# Substitutions in a minibinder against a Xanthomonas metallo-endopeptidase

The starting design is an 82-residue minibinder modelled against a lysine-specific metallo-endopeptidase domain-containing protein from Xanthomonas.

Target sequence: MTRALNQQEFQVADQALTNAMALCNQVLGLSDQALAGLVGKHFDSRGTAAHLDGYRRDYRQIVAALQRLDRKVAFEFDEHEAKNTIAYVWPNNPQRIYLCAAYFTLDAVEQAGTLVHEASHWTAVRGTDDHAYGERQVRALSYTLKRNTADAYELLVEDLARTGG

Starting design: QPFVATPETEERLLRLIRAHIRAARENGEEPSLAEAGEEALAGYVSDNEEALEMLNRALKEVKREIYGPPDTYPYKHLRRRQ

Backbone model:
């Protein structure tokens, strides 16, 4: 059903993992004002000190989980998934990320953001669900549901990568 | 009204989420956990981590009732509509 990545796929995924961890660390290095701007935009957060502590905790957990992956075996390819599936994880298996054909059609920013999205799903990390996909649908959620939505975490780091924040 | 993270509040959230799911099914509609969560939160103001944890726990419990334990289904990233 799934297989190991070939060499070209591995090079893409390995670089994306490096980039994903760098983006999470970049979030963690933001000033309070810069972080408040991003979480206000992507989560509709009021940017209180308690909110910022929560987001920093979330991104620390995500980057720590990505750092714990064994890069040589963490990724598998699933060639039999539906065409619109980019990637998936099992929430109780924080050692494996499954990549589908659509993942390899994404640009480098989205490839990194997808790994942030998937890591947030792990029960040991944030345990997010998929309440919405994309900026429009995520914006429509309440604050509380956004904080449990993997794609909100991804959109934030992709925005940071593309615009600087 | 402020959200107070008590066992009574959690039972109320579970009851409201389950009622939303039942109503959607009785109307021949596909239930939505996101809509159920939004409806259950209606009228509350909350910005604390305990409220977030309680709602997420309630939604996960109802999701388990509908689709089974989380290790029986993967969490998928779908291609976004641009």
């Amino acid at each position: 059903m799934t297989r190991a990545l070939n060499q070209q796929e591995f090079q893409v995924a390995d670089q994306a993992l490096t980039n994903a961890m760098a983006l999470c660390n970049q979030v963690l290095g933001l000033s309070d004002q810069a972080l408040a701007g991003l979480v206000g935009k992507h989560f509709d957060s009021r940017g209180t000190a308690a909110h910022l502590d929560g987001y920093r905790r979330d991104y620390r957990q995500i980057v720590a989980a990505l750092q714990r992956l064994d890069r040589k075996v963490a990724f598998e390819f699933d060639e039999h998934e539906a065409k619109n599936t980019i990637a998936y994880v099992w929430p109780n298996n924080p050692q494996r990320i499954y990549l589908c054909a659509a993942y390899f059609t994404l640009d480098a920013v989205e490839q990194a953001g997808t790994l942030v999205h998937e890591a947030s799903h792990w029960t040991a990390v944030r345990g997010t669900d998929d309440h919405a996909y994309g900026e429009r649908q995520v914006r429509a959620l309440s604050y509380t549901l956004k904080r449990n939505t993997a794609d909100a975490y991804e959109l934030l780091v992709e925005d940071l990568a593309r615009t600087g924040g | 009204q402020p959200f107070v993270a008590t066992p009574e509040t959690e039972e109320r959230l579970l009851r409201l989420i389950r009622a939303h799911i039942r109503a959607a099914r009785e109307n021949g509609e596909e239930p939505s956990l996101a809509e159920a969560g939004e409806e259950a939160l209606a009228g509350y103001v909350s910005d604390n981590e305990e409220a977030l944890e309680m709602l997420n726990r309630a939604l996960k419990e109802v999701k388990r009732e509908i689709y089974g334990p989380p290790d029986t289904y993967p969490y998928k990233h779908l291609r976004r509509r641009q």

The binder's second and third helices rest against the target around Ser142 to Asn148, while a short strand near its C-terminus pairs with target Ile86 to Val89. All structures and outcomes here are computed, and none has been confirmed by experiment. Each trial makes substitutions in the binder and is compared with the working design, the best so far.

## Trial 1: p.Leu78Phe

Leu78, in the strand, lies against target Thr85 and Tyr133. The predicted binding outlook for p.Leu78Phe is positive. Phenylalanine keeps these partners and reaches target Asn84, probably because its ring covers more surface. It enters the working design.

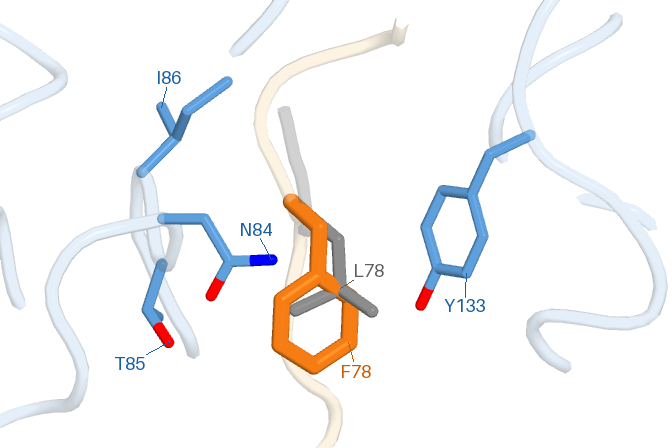
p.Leu78Phe beside target Asn84, Thr85 and Tyr133, with the old side chain gray, the new orange and the target blue. Only one of the repeated predictions is pictured each time, with dashes for its possible hydrogen bonds; the text counts only contacts that most of the models share.

## Trial 2: p.Asp71Asn, p.Tyr73Trp, p.Phe78Glu

Loop residues Asp71 and Tyr73 graze target Trp90, and Phe78 covers target Asn84, Thr85 and Tyr133. The variant shows poorer predicted binding. The loop contacts stay marginal, while Glu78 retains only Tyr133, so losing the ring is a plausible cause.

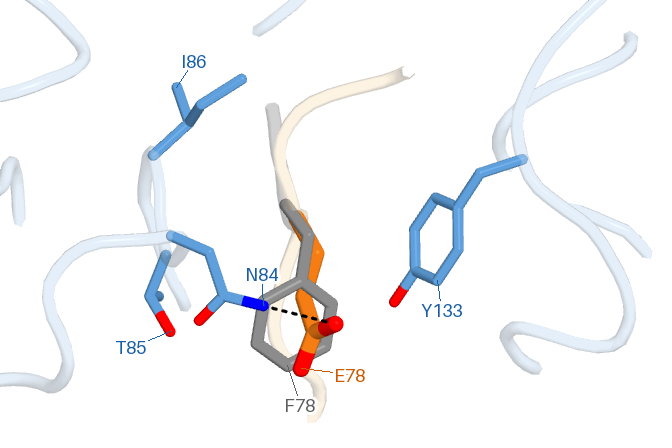
p.Phe78Glu with target Asn84, Thr85 and Tyr133.

## Trial 3: p.Glu49Asn, p.Leu52Gln, p.Lys76Ile

Glu49 and Lys76 form salt bridges with target Arg147 and Glu81, respectively, and Leu52 rests on target Thr144 and Arg147. There is reason to expect that these substitutions make binding much weaker. No reliable pose emerges, perhaps because charge pairs and nonpolar contact disappear together.

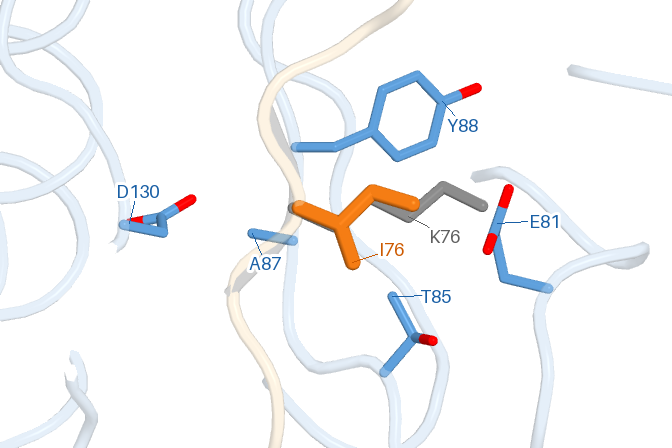
p.Lys76Ile with target Glu81, Thr85 and Tyr88.

## Trial 4: p.Ala34Ile, p.Ser46Lys, p.Asp47Lys

Ala34 touches target His131, Ser46's backbone hydrogen-bonds to target Thr144, and Asp47 pairs with target Arg46. The computed outlook is strongly negative. The binder's placement becomes uncertain; the new lysines may repel that arginine.

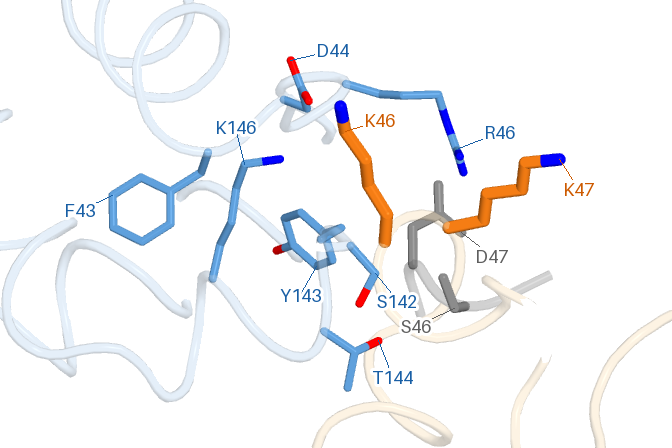
p.Ser46Lys and p.Asp47Lys, overlaid on the earlier pose, near target Arg46 and Thr144.

## Trial 5: p.Ala34Ile, p.Glu38Asn, p.Leu52Glu

In the helices, Ala34 meets target His131, Glu38 hydrogen-bonds to target Ser142, and Leu52 contacts target Thr144 and Arg147. This variant shows far poorer modelled binding, without a dependable pose. Asparagine may be too short to reach Ser142, though its effect is not isolated.

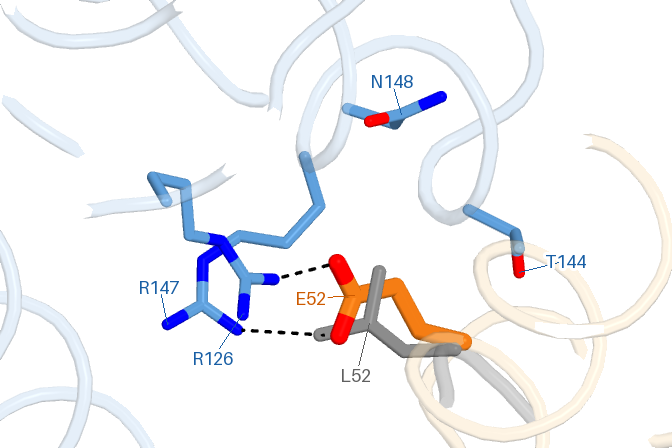
p.Leu52Glu with target Thr144 and Arg147.

## Trial 6: p.Asp47Glu, p.Asn56Asp, p.Tyr75Ser

Asp47 pairs with target Arg46, Asn56 touches target Asn148, and Tyr75 nestles among target Pro91, His121 and Asp129. We can expect much weaker binding. The complex is not convincingly placed, and removing the tyrosine ring may contribute.

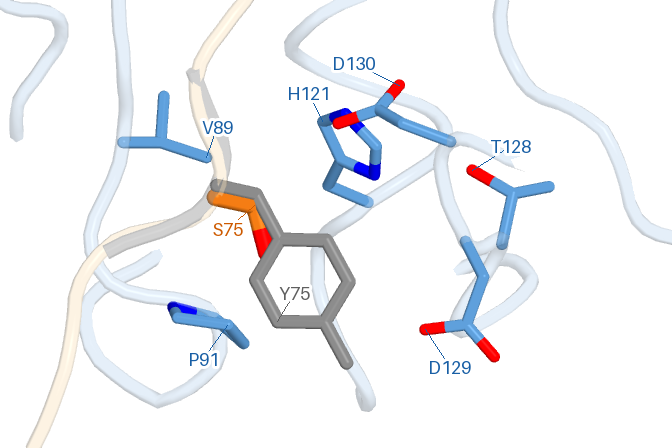
p.Tyr75Ser with target Pro91, His121 and Asp129.

## Trial 7: p.Ala51Gly, p.Lys60Glu, p.His77Tyr

Ala51 brushes target Thr144, Lys60 hydrogen-bonds to the backbone of target Gly127, and His77 contacts target His117 and Glu154. The predicted outlook is very unfavorable, with no trustworthy pose. Glutamate cannot donate lysine's hydrogen bond, and glycine may loosen the helix.

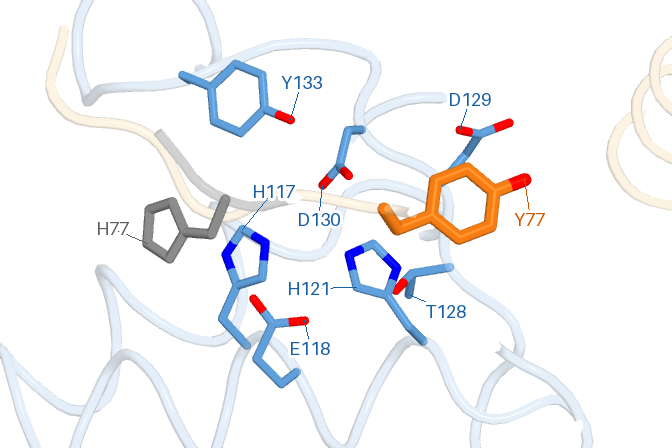
p.His77Tyr, overlaid on the earlier pose, near target His117, Glu118 and His121.

## Trial 8: p.Glu38Pro, p.Pro70Gln, p.Tyr75Asn

Glu38 hydrogen-bonds to target Ser142, while Pro70 and Tyr75 both touch target Pro91. The variant shows far poorer computed binding, and its position is unresolved. Proline may disrupt the second helix, and asparagine offers less surface than tyrosine.

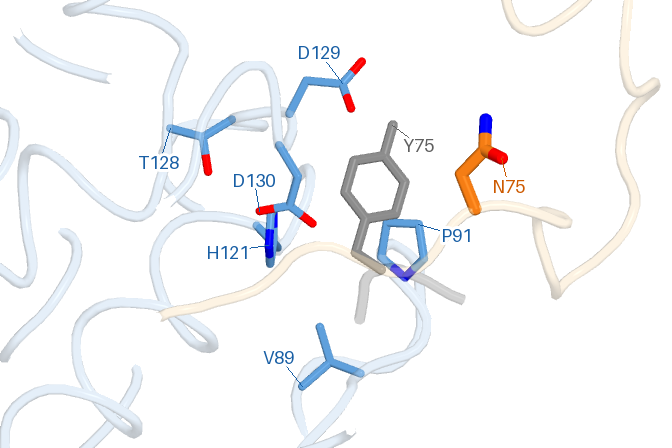
p.Tyr75Asn, overlaid on the earlier pose, near target Pro91, His121 and Asp129.

## Trial 9: p.Glu53Met, p.Pro74Glu, p.Lys76Arg

Glu53 pairs with target Arg126 and Lys76 with target Glu81, while Pro74 lies against target Tyr88 and Trp90. These substitutions are expected to weaken binding greatly. No credible arrangement results, possibly because glutamate suits that aromatic patch less than proline does.

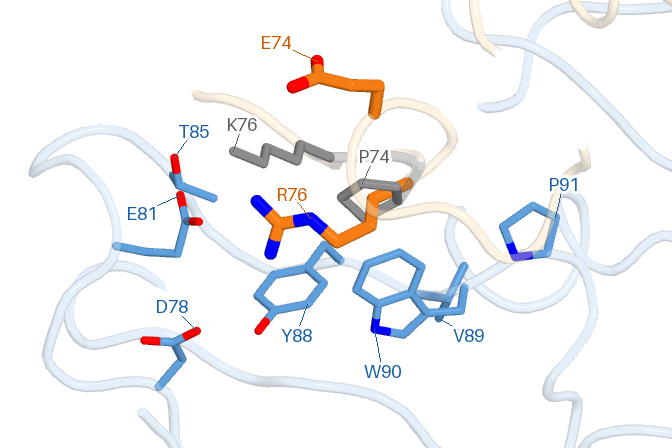
p.Pro74Glu and p.Lys76Arg, overlaid on the earlier pose, near target Glu81, Tyr88 and Trp90.

## Trial 10: p.Ser46Asp, p.Asn48Gln, p.Leu52Pro

Ser46's backbone bonds to target Thr144, Asn48 has no persistent partner, and Leu52 rests on target Thr144 and Arg147. The modelled outlook is positive. Pro52 keeps leucine's partners and, like Asp46, contacts target Tyr143, which Gln48 skims. Proline is often tolerated near a helix's start, and the closer fit around Tyr143 may explain the gain. All three are carried forward.

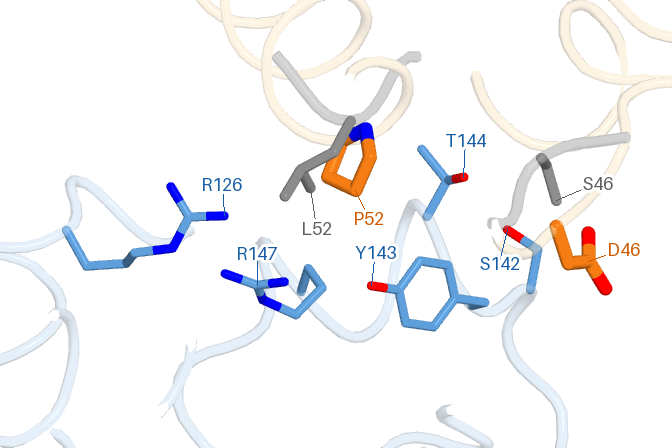
p.Ser46Asp and p.Leu52Pro with target Tyr143, Thr144 and Arg147.

## Trial 11: p.Tyr73Arg

Tyr73 only grazes target Trp90 and Pro91. The p.Tyr73Arg variant shows poorer predicted binding. Arginine touches them just as lightly, so the contacts do not explain the decline.

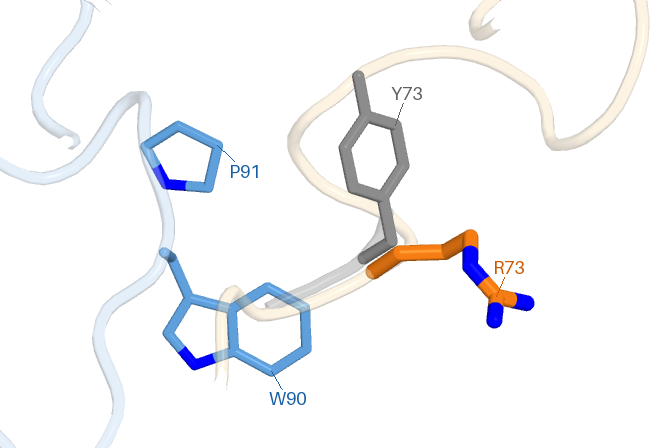
p.Tyr73Arg with target Trp90 and Pro91.

## Trial 12: p.Ala34Arg, p.Pro52Asp, p.Lys63Glu

Ala34 touches target His131, Pro52 covers target Tyr143, Thr144 and Arg147, and Lys63 pairs with target Asp129. There is reason to expect far weaker binding. The pose is unreliable; among other possible causes, Glu63 could repel Asp129.

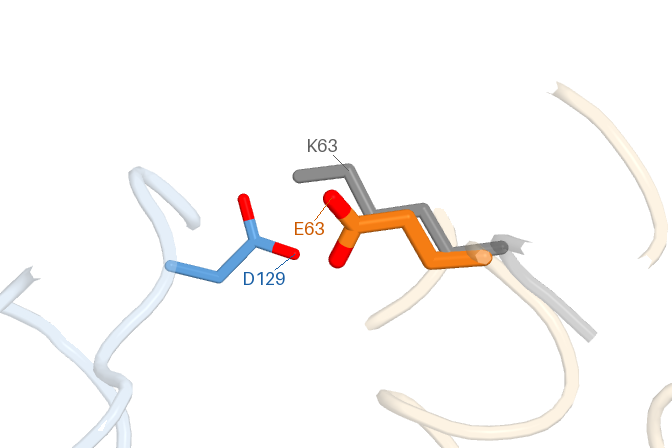
p.Lys63Glu, overlaid on the earlier pose, near target Asp129.

## Trial 13: p.Leu41Arg, p.Leu59Met, p.Lys63Glu

Leu41 leans on target Thr144, Leu59 skims target His131 and Leu145, and Lys63 bridges to target Asp129. The computed outlook is sharply negative, with no settled placement. The charge reversal at 63 is again a suspect, as is replacing nonpolar Leu41 with arginine.

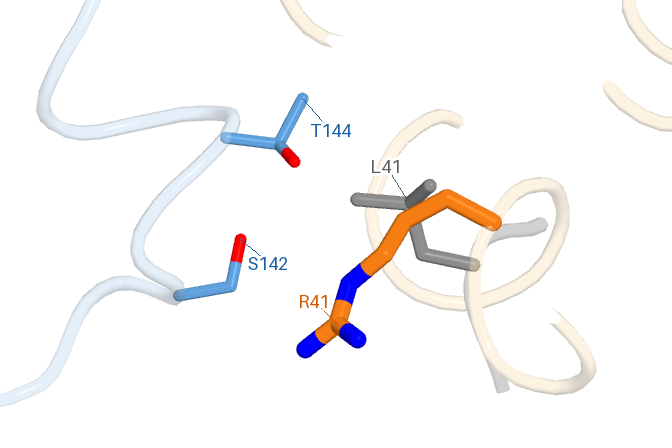
p.Leu41Arg with target Ser142 and Thr144.

## Trial 14: p.Tyr75Lys

Tyr75 pairs its backbone with target Val89 and sits among target Pro91, His121, Thr128 and Asp129. The variant shows much poorer modelled binding. Lysine preserves the pairing and gains a salt bridge with Asp129, but loses Thr128. A charge pair apparently cannot replace a broad ring here.

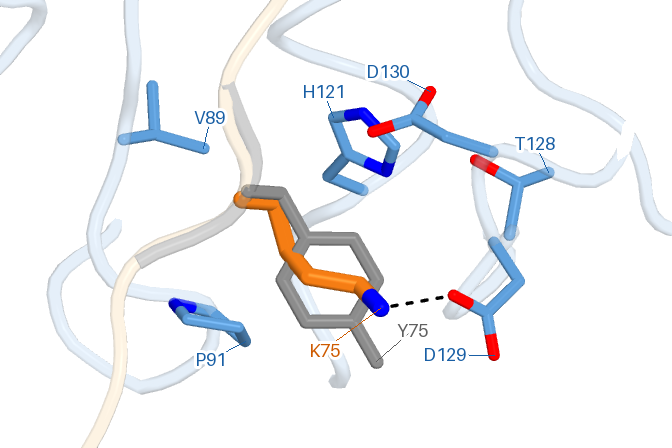
p.Tyr75Lys with target His121, Thr128 and Asp129.

## Trial 15: p.Tyr75Ser

The same tyrosine, lodged beside target Pro91 and His121, now becomes serine on its own. Binding is expected to be weaker. Only the His121 contact and the Val89 backbone pairing remain. Serine costs less than lysine, suggesting that lost ring surface hurts and a positive charge here adds a further penalty.

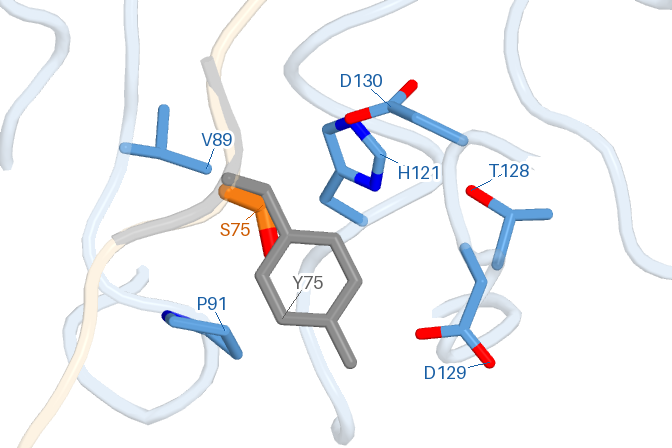
p.Tyr75Ser with target Val89, Pro91 and His121.

## Trial 16: p.Glu53Gln, p.His77Tyr, p.Arg81Lys

Glu53 pairs with target Arg126, and Arg81 has no steady partner. His77 pairs its backbone with target Ile86 and Ala87 and hydrogen-bonds to target Glu154. The predicted outlook is roughly neutral. Gln53 loses the salt bridge, Lys81 reaches target Ile86, and Tyr77 moves to target Pro91, His121 and Asp129. The strand seems to slide, offering another tyrosine to the site Tyr75 occupied. The working design is unchanged.

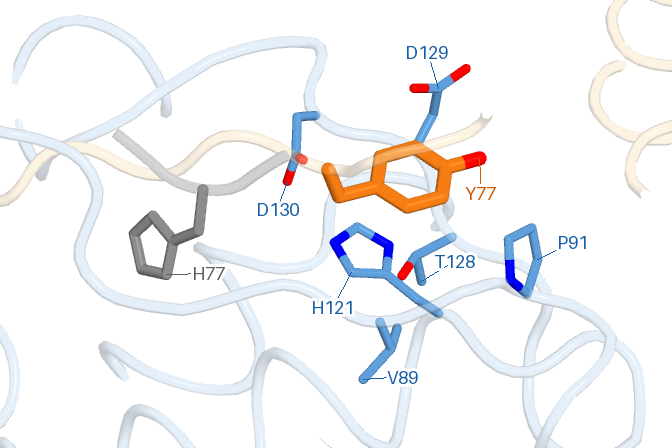
p.His77Tyr, with the old binder overlaid on the new pose, near target Pro91, His121 and Asp129.

## Trial 17: p.Ala34Ser, p.Glu49Val, p.Ala58Val

Ala34 touches target His131, Glu49 now only brushes target Ala50 and His51, and Ala58 makes no lasting target contact. The variant shows much better predicted binding. Ser34 adds a hydrogen bond to His131, Val49 settles against Ala50 and His51, and Val58 stays off the interface. A small polar group and a compact nonpolar one plausibly suit their sites, but the credit cannot be divided. All three join the working design.

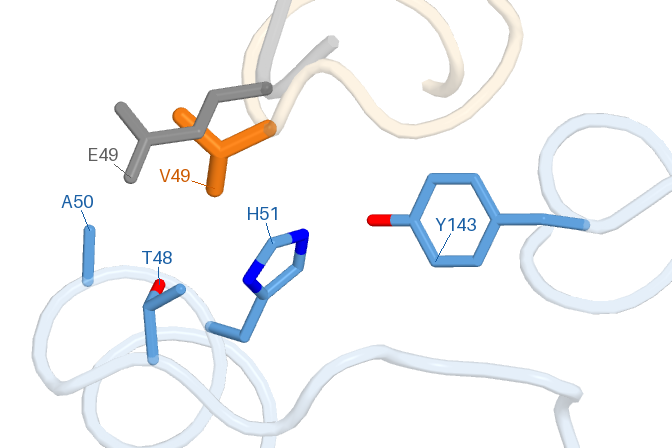
p.Glu49Val with target Ala50 and His51.

## Trial 18: p.Leu41Glu, p.Asp47Thr, p.Arg80Lys

Leu41 contacts target Thr144, Asp47 pairs with target Arg46, and Arg80 bridges to target Asp151, Glu154 and Glu158. There is reason to expect much weaker binding. Glu41 hydrogen-bonds to target Ser142 and Thr144, but binder Glu38 loses a bond to Ser142. Thr47 gives up Arg46 and Lys80 gives up Asp151, losses that probably outweigh the new bonds.

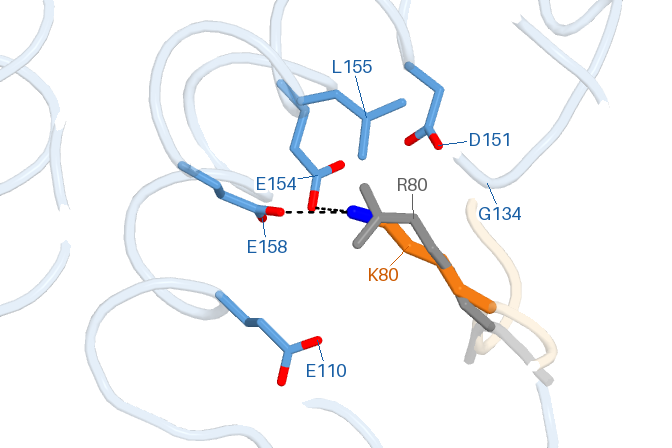
p.Arg80Lys with target Asp151, Glu154 and Glu158.

## The resulting design

The best design comes from trial 17 and carries p.Ala34Ser, p.Ser46Asp, p.Asn48Gln, p.Glu49Val, p.Leu52Pro, p.Ala58Val and p.Leu78Phe. Its modelled interface is confident, and its predicted binding is far better than the starting design's.

Final design: QPFVATPETEERLLRLIRAHIRAARENGEEPSLSEAGEEALAGYVDDQVEAPEMLNRVLKEVKREIYGPPDTYPYKHFRRRQ

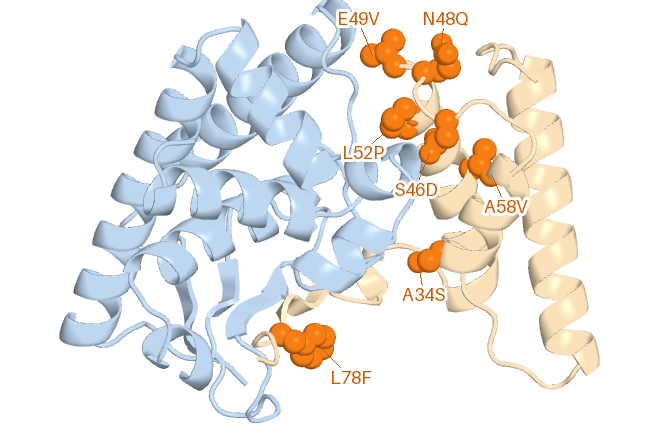
The final complex, with the target pale blue, the binder pale orange and the substituted side chains as orange spheres.

## What this target wants

The predictions favor a binder strand paired with target Ile86 to Val89. Single substitutions give the clearest guidance: tyrosine at binder position 75 beside target Pro91 and His121, phenylalanine at 78 against target Thr85 and Tyr133, and tyrosine over arginine at 73.

The remaining preferences rest on grouped substitutions and are less certain. They include small, polar Ser34 at target His131, compact Val49 at target Ala50 and His51, and Asp46 and Pro52 around target Tyr143. Nonpolar Leu41 and Pro74 and hydrogen-bonding Glu38 and Lys60 appear worth keeping. So do the charge pairs of binder Asp47 with target Arg46, Lys63 with target Asp129, Lys76 with target Glu81, and Arg80 with the target's acidic patch around Glu154.

The predictions disfavor reversing those charges, putting bulky residues at binder position 34, and trading the rings at 75 and 78 for small or charged side chains.